Designing a minibinder against a bacterial CoA-binding domain-containing protein

Our target is a bacterial CoA-binding domain-containing protein, or possibly one domain of it, with this sequence: MVRPDPHPPEVFDRLRQRGPETRIAVVGASNHPEKYGNVIVRNLAAKGYSVLPVNPHETEIAGLPAWPNLESVPGPVHIVNVVVPPRVTLGVLAKAGELGLPAVWLQDGSFDDVVLEAASKAPFKTVYDACIMVASNFG

We start from a minibinder of 71 residues: SEEEVFRRAERAFDRLAKRLKRLHKAGKITYVELYERMKRFFKRLKRRLKRSGLAKVWKRFYKKQIGYDPQ

Here is the predicted structure of the unmutated complex.
Amino acid sequence: MVRPDPHPPEVFDRLRQRGPETRIAVVGASNHPEKYGNVIVRNLAAKGYSVLPVNPHETEIAGLPAWPNLESVPGPVHIVNVVVPPRVTLGVLAKAGELGLPAVWLQDGSFDDVVLEAASKAPFKTVYDACIMVASNFG
Amino acid sequence: SEEEVFRRAERAFDRLAKRLKRLHKAGKITYVELYERMKRFFKRLKRRLKRSGLAKVWKRFYKKQIGYDPQ
Repeated sequence: MVRPDPHPPEVFDRLRQRGPETRIAVVGASNHPEKYGNVIVRNLAAKGYSVLPVNPHETEIAGLPAWPNLESVPGPVHIVNVVVPPRVTLGVLAKAGELGLPAVWLQDGSFDDVVLEAASKAPFKTVYDACIMVASNFG
Repeated sequence: SEEEVFRRAERAFDRLAKRLKRLHKAGKITYVELYERMKRFFKRLKRRLKRSGLAKVWKRFYKKQIGYDPQ
């Protein structure tokens, strides 16, 4: 079983750069206030990041413009935060590679061994076994 | 009391966070190392509180520090 290192320093270093210049897409963003995809959007936005919610069915999430897919998100995306089931995550990894995006951050529940093996072969850095809300809390 | 346990956890967390931030600013640890030590603190505290029947105190503490209910 091949897995990437779970905590690549360069992604954590990017996350320390709070402010609108750090742009974070949230794939699996939601308007249900108890769901992980809602809480993450609100949490990161309150910290000053440019948060870019992605959801195929919503045009606005937590008061922010939302986009139907990753390829429609405007401008650079420094971190793709993933909050969808593992089967869906595989497609997100493929799209992130196709778009040349630098980093993917897999929340618990979004990966399994198949996802991690795919990530180990990808051109981007992958974070797992870390919650982006916890990691960004100490910057 | 549950309140005293909660306050002790807050004090311990604050002390650890301040120490780790100083070490990181001084270049003695990386930000990943800071994160991993804080993650270990959360895991140990969670285990201790749940074993003592204080899962409610753990949930309250985590929500205050991170901003959502733990899974």

The site is mostly helical. On the target, it brings together His7, Pro9, Phe12 and Arg16 near the start of the chain, a patch around Tyr36, Val39 and Asn43, and the tail from Asp129 to Gly139. The binder has three helices. The first reaches the target's Arg16 and Phe138, the second lies across Phe12 and the tail, and the third, with the loop after it, meets the area around Met133.

Every structure and every effect on binding here is a computer prediction, not a measurement. Each round alters the running best, and a change stays only if the result improves on it.

In round one, we change the binder's Leu34 to Phe, and computed binding goes down. Leucine, on the second helix, rests against the target's Phe138. An aromatic ring might seem a natural partner for another, but this variant cannot be placed reliably on the target, so we can only suspect that the ring is too bulky. Leu34 stays.

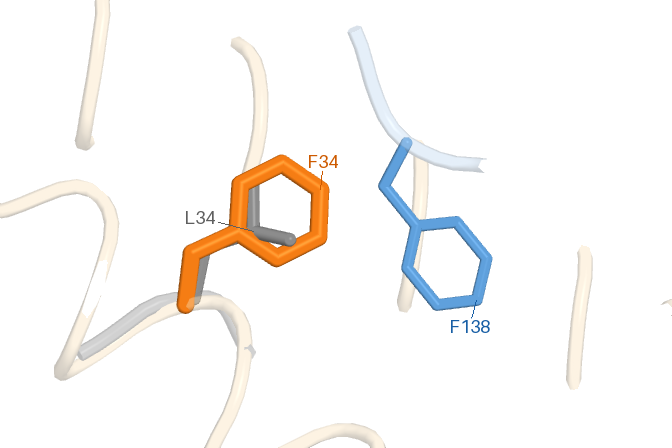
Binder Leu34 to Phe beside target Phe138, with the old side chain in gray, the new one in orange and the target in blue. These views use one predicted model apiece and draw its polar contacts as dashes; the text counts only contacts that most of the models share.

Round two makes a pair of changes on the binder's third helix, Tyr62 to Trp and Gln65 to Leu, and gives a better predicted binder. Where tyrosine only grazes the target's Val134, the larger tryptophan sits against it. Position 65 keeps its backbone hydrogen bond to the target's Asn137. Elsewhere, the binder's Tyr31 and Tyr35 gain hydrogen bonds to the target backbone at Phe138 and Cys131 respectively, and its Phe42 now meets Val134. Better burial of that valine may be the reason, though we cannot credit either change alone. We carry both forward.

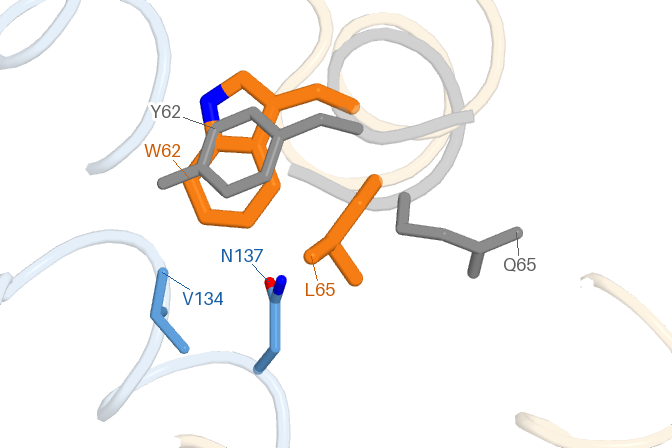
Binder Tyr62 to Trp and Gln65 to Leu, with target Val134 and Asn137.

Round three takes the binder's Tyr35 to Asp. Computed binding goes down sharply. This tyrosine, on the second helix, lies among the target's Phe12, Ala130, Val134 and Ala135 while bonding to the backbone of Cys131. With aspartate, no dependable arrangement of the complex emerges. A short, charged side chain is probably a poor substitute for a ring in such greasy surroundings, and we keep the tyrosine.

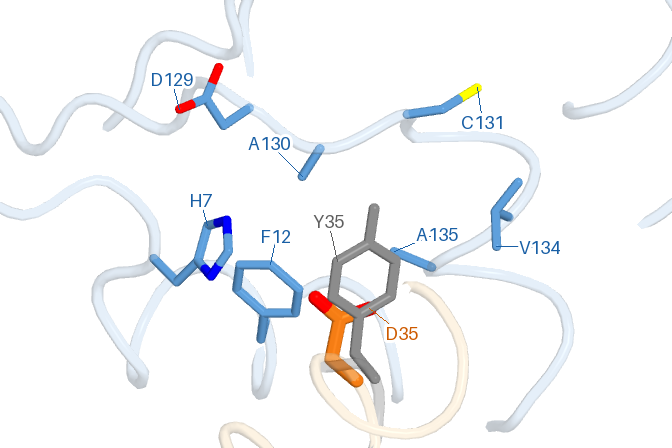
Binder Tyr35 to Asp, laid onto the earlier design's pose, with target Phe12, Ala130, Cys131, Val134 and Ala135.

In round four, the binder's Tyr31 goes to Arg, making a far poorer predicted binder. Tyr31 sits a helical turn from Tyr35. It contacts the target's Phe12, Arg16 and Phe138, and hydrogen bonds to the backbone of Ala135, Phe138 and Gly139. The variant's position is too uncertain to read contacts from. Arginine can donate hydrogen bonds, but it lacks the aromatic ring and would bring positive charge near the target's Arg16, and either could hurt. We drop it.

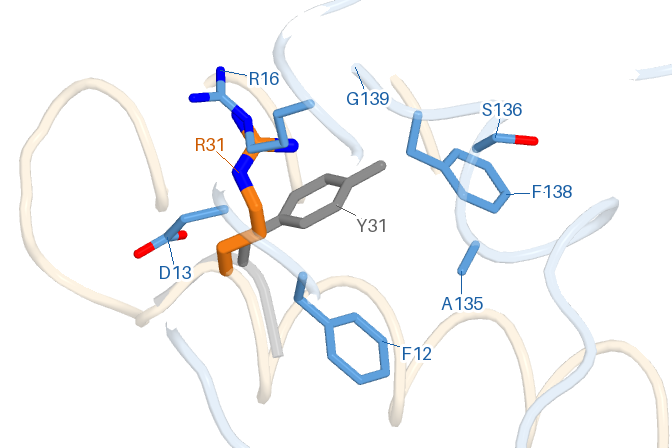
Binder Tyr31 to Arg, overlaid on the earlier design's pose, with target Phe12, Arg16, Ala135, Phe138 and Gly139.

Round five changes the same Tyr31 to Val, and computed binding falls a long way. Again the binder finds no convincing seat. Valine is uncharged, so repulsion cannot be the whole story at this position. More likely, the site needs the tyrosine's ring and its reach to the target backbone, and valine supplies neither. The running best stands.

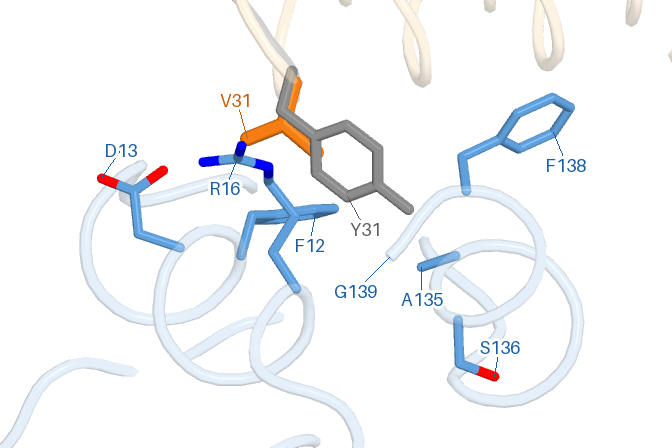
Binder Tyr31 to Val among target Phe12, Arg16, Ala135, Phe138 and Gly139.

For round six, the change is the binder's Tyr35 to Asn. The result is a much poorer predicted binder, with no trustworthy placement on the target. Asparagine is about the size of aspartate but neutral, so their shared problem seems to be a small polar group where a ring covered the target's Phe12 and Val134. Tyr35 remains.

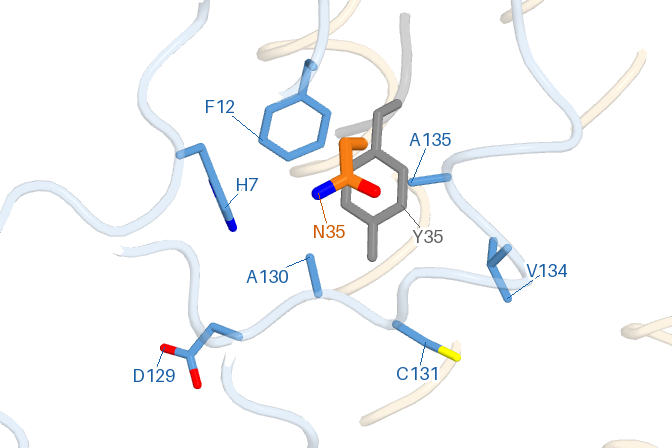
Binder Tyr35 to Asn, with target Phe12, Ala130, Cys131, Val134 and Ala135.

In round seven, we change the binder's Glu36 to Leu, and computed binding goes up. Glutamate, on the second helix, lies against the target's His7 and hydrogen bonds to it, whereas leucine hardly reaches it. That local loss does not explain the gain. However, the binder's Lys39 now forms a salt bridge with the target's Asp129. Perhaps removing a negative charge one turn away frees the lysine to pair across the interface. Leu36 joins the running best.

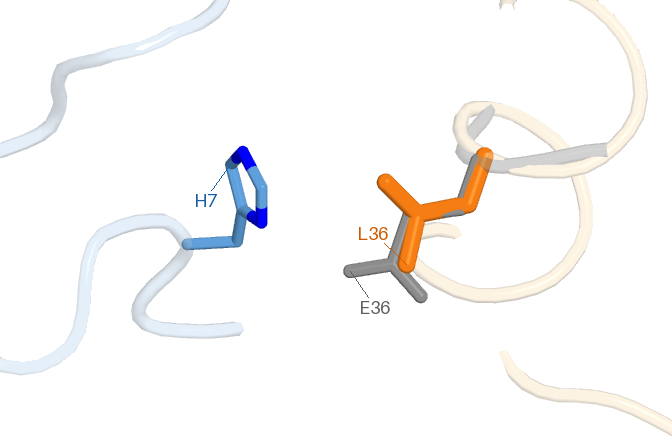
Binder Glu36 to Leu next to target His7.

Round eight turns the binder's Tyr31 to Ile, and computed binding drops steeply. Isoleucine still touches the target's Phe12 and Arg16, but the contact with Phe138 and the hydrogen bonds to the tail's backbone are gone. The effect spreads: the binder's Phe13 and Lys21 lose hold of Phe138, and its Lys39 loses the salt bridge. This suggests that tyrosine secures the target's tail for other residues to grip, so hydrophobic contact alone is not enough. We keep Tyr31.

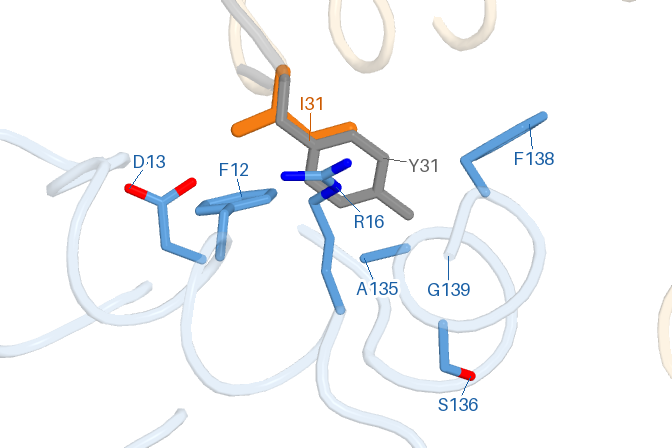
Binder Tyr31 to Ile, with target Phe12, Arg16, Ala135, Phe138 and Gly139.

Round nine combines Tyr31 to Ile with Tyr35 to Ile on the binder. This is a far poorer predicted binder. With both rings gone from beside the target's Phe12, the model cannot settle on a complex. Since the change at 31 is very costly by itself, we learn little about isoleucine at 35. Neither is kept.

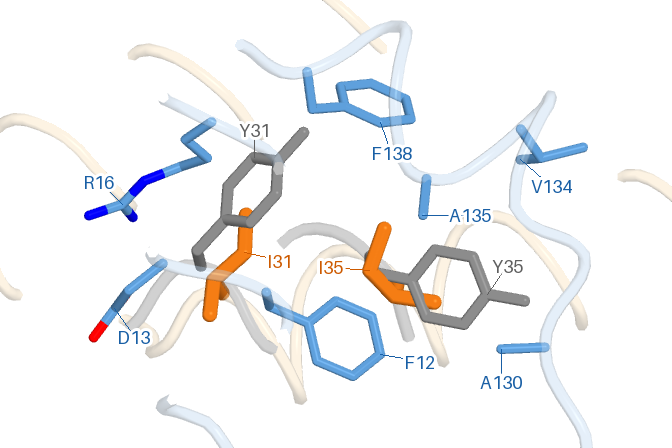
Binder Tyr31 to Ile and Tyr35 to Ile, with target Phe12, Arg16, Val134, Ala135 and Phe138.

In round ten, the binder's Leu34 goes to Tyr and its Leu65 to Pro, and computed binding goes far down. In the running best, Leu34 leans on the target's Phe138 and Leu65 just brushes Asn137. The variant gives no reliable structure to compare. A ring at 34 may crowd the site, and proline may distort the third helix, but this round cannot separate the two. Both leucines stay.

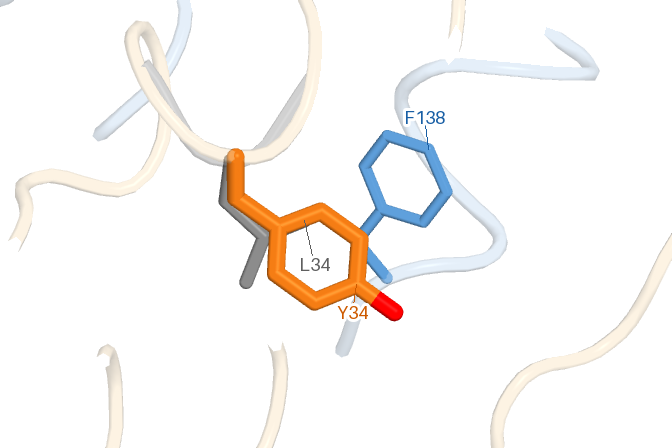
Binder Leu34 to Tyr beside target Phe138.

Round eleven changes the binder's Phe42 to Ile and yields a far better predicted binder. Phenylalanine, on the second helix, contacts the target's Val134 and Phe138, while isoleucine only skims Val134. Meanwhile, the binder's Ala17 comes against Phe138, and its Leu36 settles onto the target's His7. One reading is that the big ring props the surfaces apart and a smaller side chain lets them close. A residue can make contacts and still be in the way. We carry Ile42 forward.

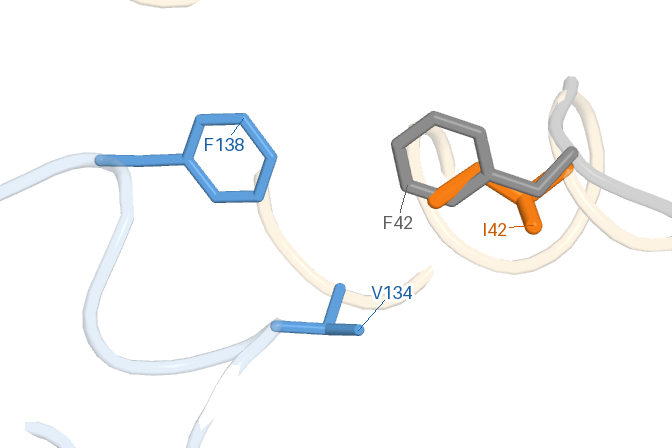
Binder Phe42 to Ile, with target Val134 and Phe138.

Round twelve pairs Tyr35 to Phe with Trp62 to Tyr on the binder, and computed binding is about unchanged. Phenylalanine keeps the contacts with the target's Phe12, Ala130, Val134 and Ala135, giving up the hydrogen bond to Cys131. At 62, tryptophan by now both covers Val134 and hydrogen bonds to the target's Tyr36; tyrosine makes only glancing contact with Cys131 and Val134. The binder's Val32 also picks up the target's His7. The ring at 35 seems to matter more than its hydroxyl, although the two changes could offset each other. The running best keeps Tyr35 and Trp62.

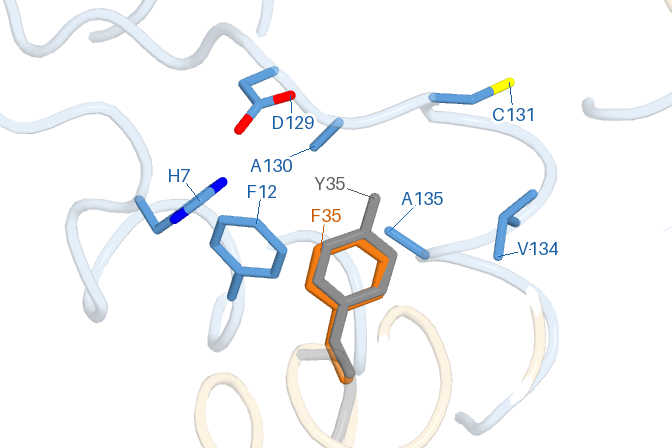
Binder Tyr35 to Phe among target Phe12, Ala130, Cys131, Val134 and Ala135.

In round thirteen, we change the binder's Leu34 to Asp and Met38 to Leu. Computed binding goes down heavily. Both original residues press on the target's Phe138. Leucine at 38 still does, but aspartate at 34 scarcely meets Phe138 or Gly139. The binder's Ala17 and Lys21 also part from Phe138, and its Tyr31 loses the bond to Gly139. A charge beside the target's hydrophobic ring is the likelier culprit, though it is not tested alone. We discard both changes.

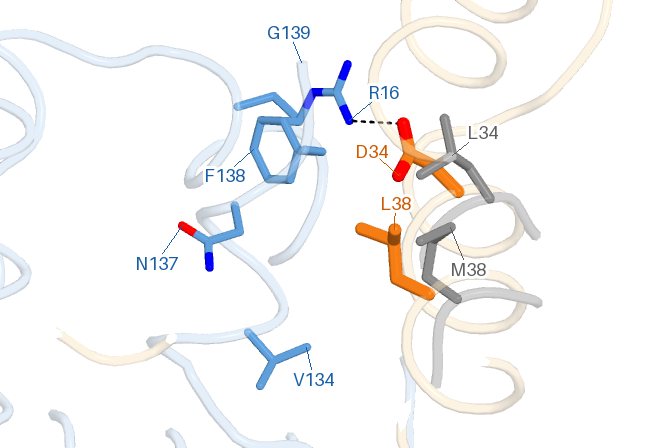
Binder Leu34 to Asp and Met38 to Leu, with target Val134, Phe138 and Gly139.

Round fourteen takes the binder's His24 to Tyr, leaving predicted binding much where it was. From the first helix, either ring lies against the target's Arg16. Both offer a flat face to the arginine, which may be why the exchange matters so little. His24 stays.

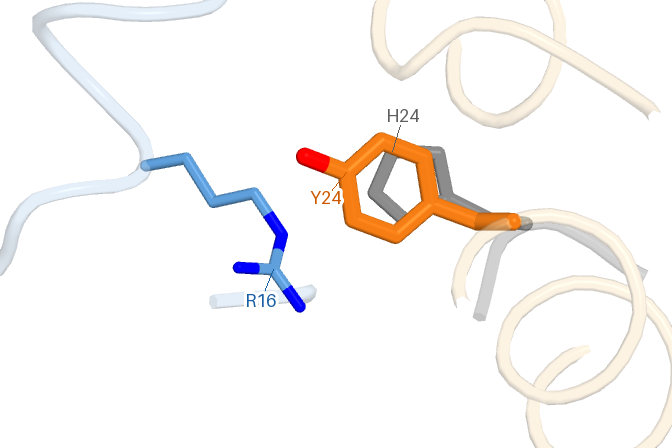
Binder His24 to Tyr beside target Arg16.

Round fifteen changes the binder's Met38 to Phe and Leu65 to Glu, producing a much poorer predicted binder. Phenylalanine keeps contact with the target's Phe138 and adds Val134. Glutamate retains the backbone hydrogen bond to the target's Asn137 but gives up the leucine's contact with Val134. Further off, the binder's Phe13 leaves Phe138, and its Tyr31 loses the bonds to Phe138 and Gly139. Extra bulk at 38 may displace the tail, charge at 65 may suit the valine poorly, or both. Neither change is adopted.

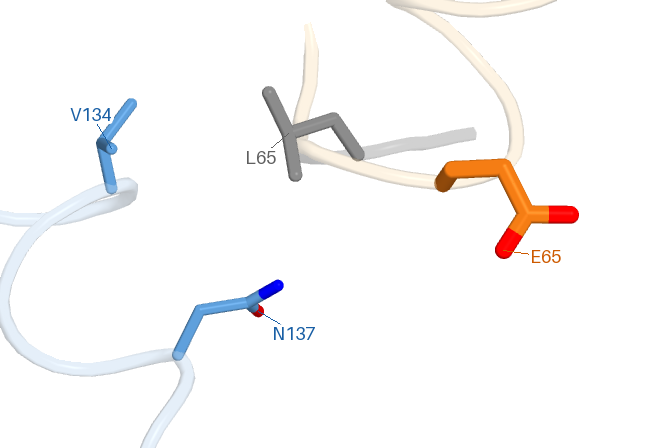
Binder Leu65 to Glu, with target Val134 and Asn137.

In round sixteen, the binder's Leu65 goes to Pro on its own, and computed binding falls sharply. Leucine touches the target's Val134 and bonds through its backbone to Asn137, while proline holds no consistent contact. Even the binder's Leu36 comes away from the target's His7. Proline has no backbone amide hydrogen and tends to disrupt helices, which plausibly shifts the binder. It could also account for the loss in round ten, leaving the effect of tyrosine at 34 uncertain. We keep Leu65.

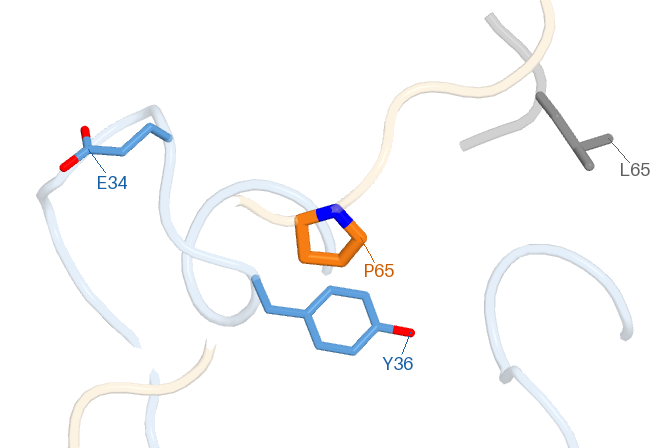
Binder Leu65 to Pro, with the old binder laid onto the new pose, near target Glu34 and Tyr36.

The best design overall is the one from round eleven, a far better predicted binder than our starting point, with a confidently modelled interface. It carries Glu36 to Leu, Phe42 to Ile, Tyr62 to Trp and Gln65 to Leu: SEEEVFRRAERAFDRLAKRLKRLHKAGKITYVELYLRMKRFIKRLKRRLKRSGLAKVWKRFWKKLIGYDPQ

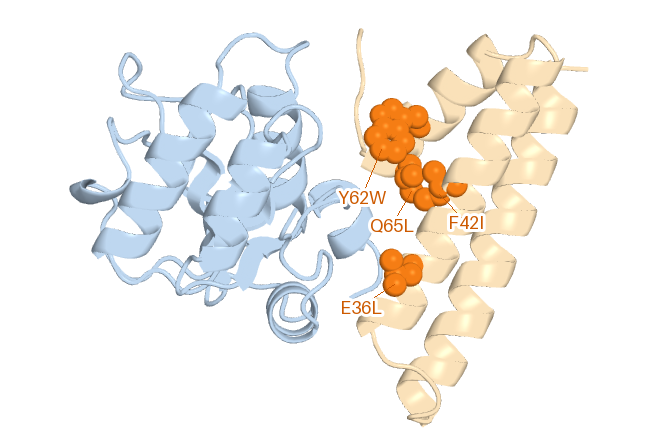
The whole final complex, with the target in pale blue, the binder in pale orange and the side chains that differ from the start as orange spheres.

So what does this target want? The predictions favor two aromatic anchors on the binder's second helix. Position 31 does best as tyrosine, lying against the target's Phe12 and Arg16 and bonding to the backbone of its tail. Position 35 calls for a ring over the target's Phe12, Ala130, Val134 and Ala135, and phenylalanine appears tolerable there. Around the target's Phe138, the predictions favor a snug hydrophobic cradle made from the binder's Leu34 and Met38, helped by its Phe13, Ala17 and Lys21.

Beyond that core, they favor isoleucine over phenylalanine at binder position 42, and leucine over glutamate at 36, with Lys39 pairing to the target's Asp129. The binder's Trp62 and Leu65 are favored as a pair over the target's Val134, and position 24 accepts histidine or tyrosine. They argue against arginine or aliphatic residues at 31, small polar residues at 35, phenylalanine at 34 and proline at 65. With less certainty, because those changes come in pairs, they also discourage acidic residues at 34 or 65 and extra bulk at 38.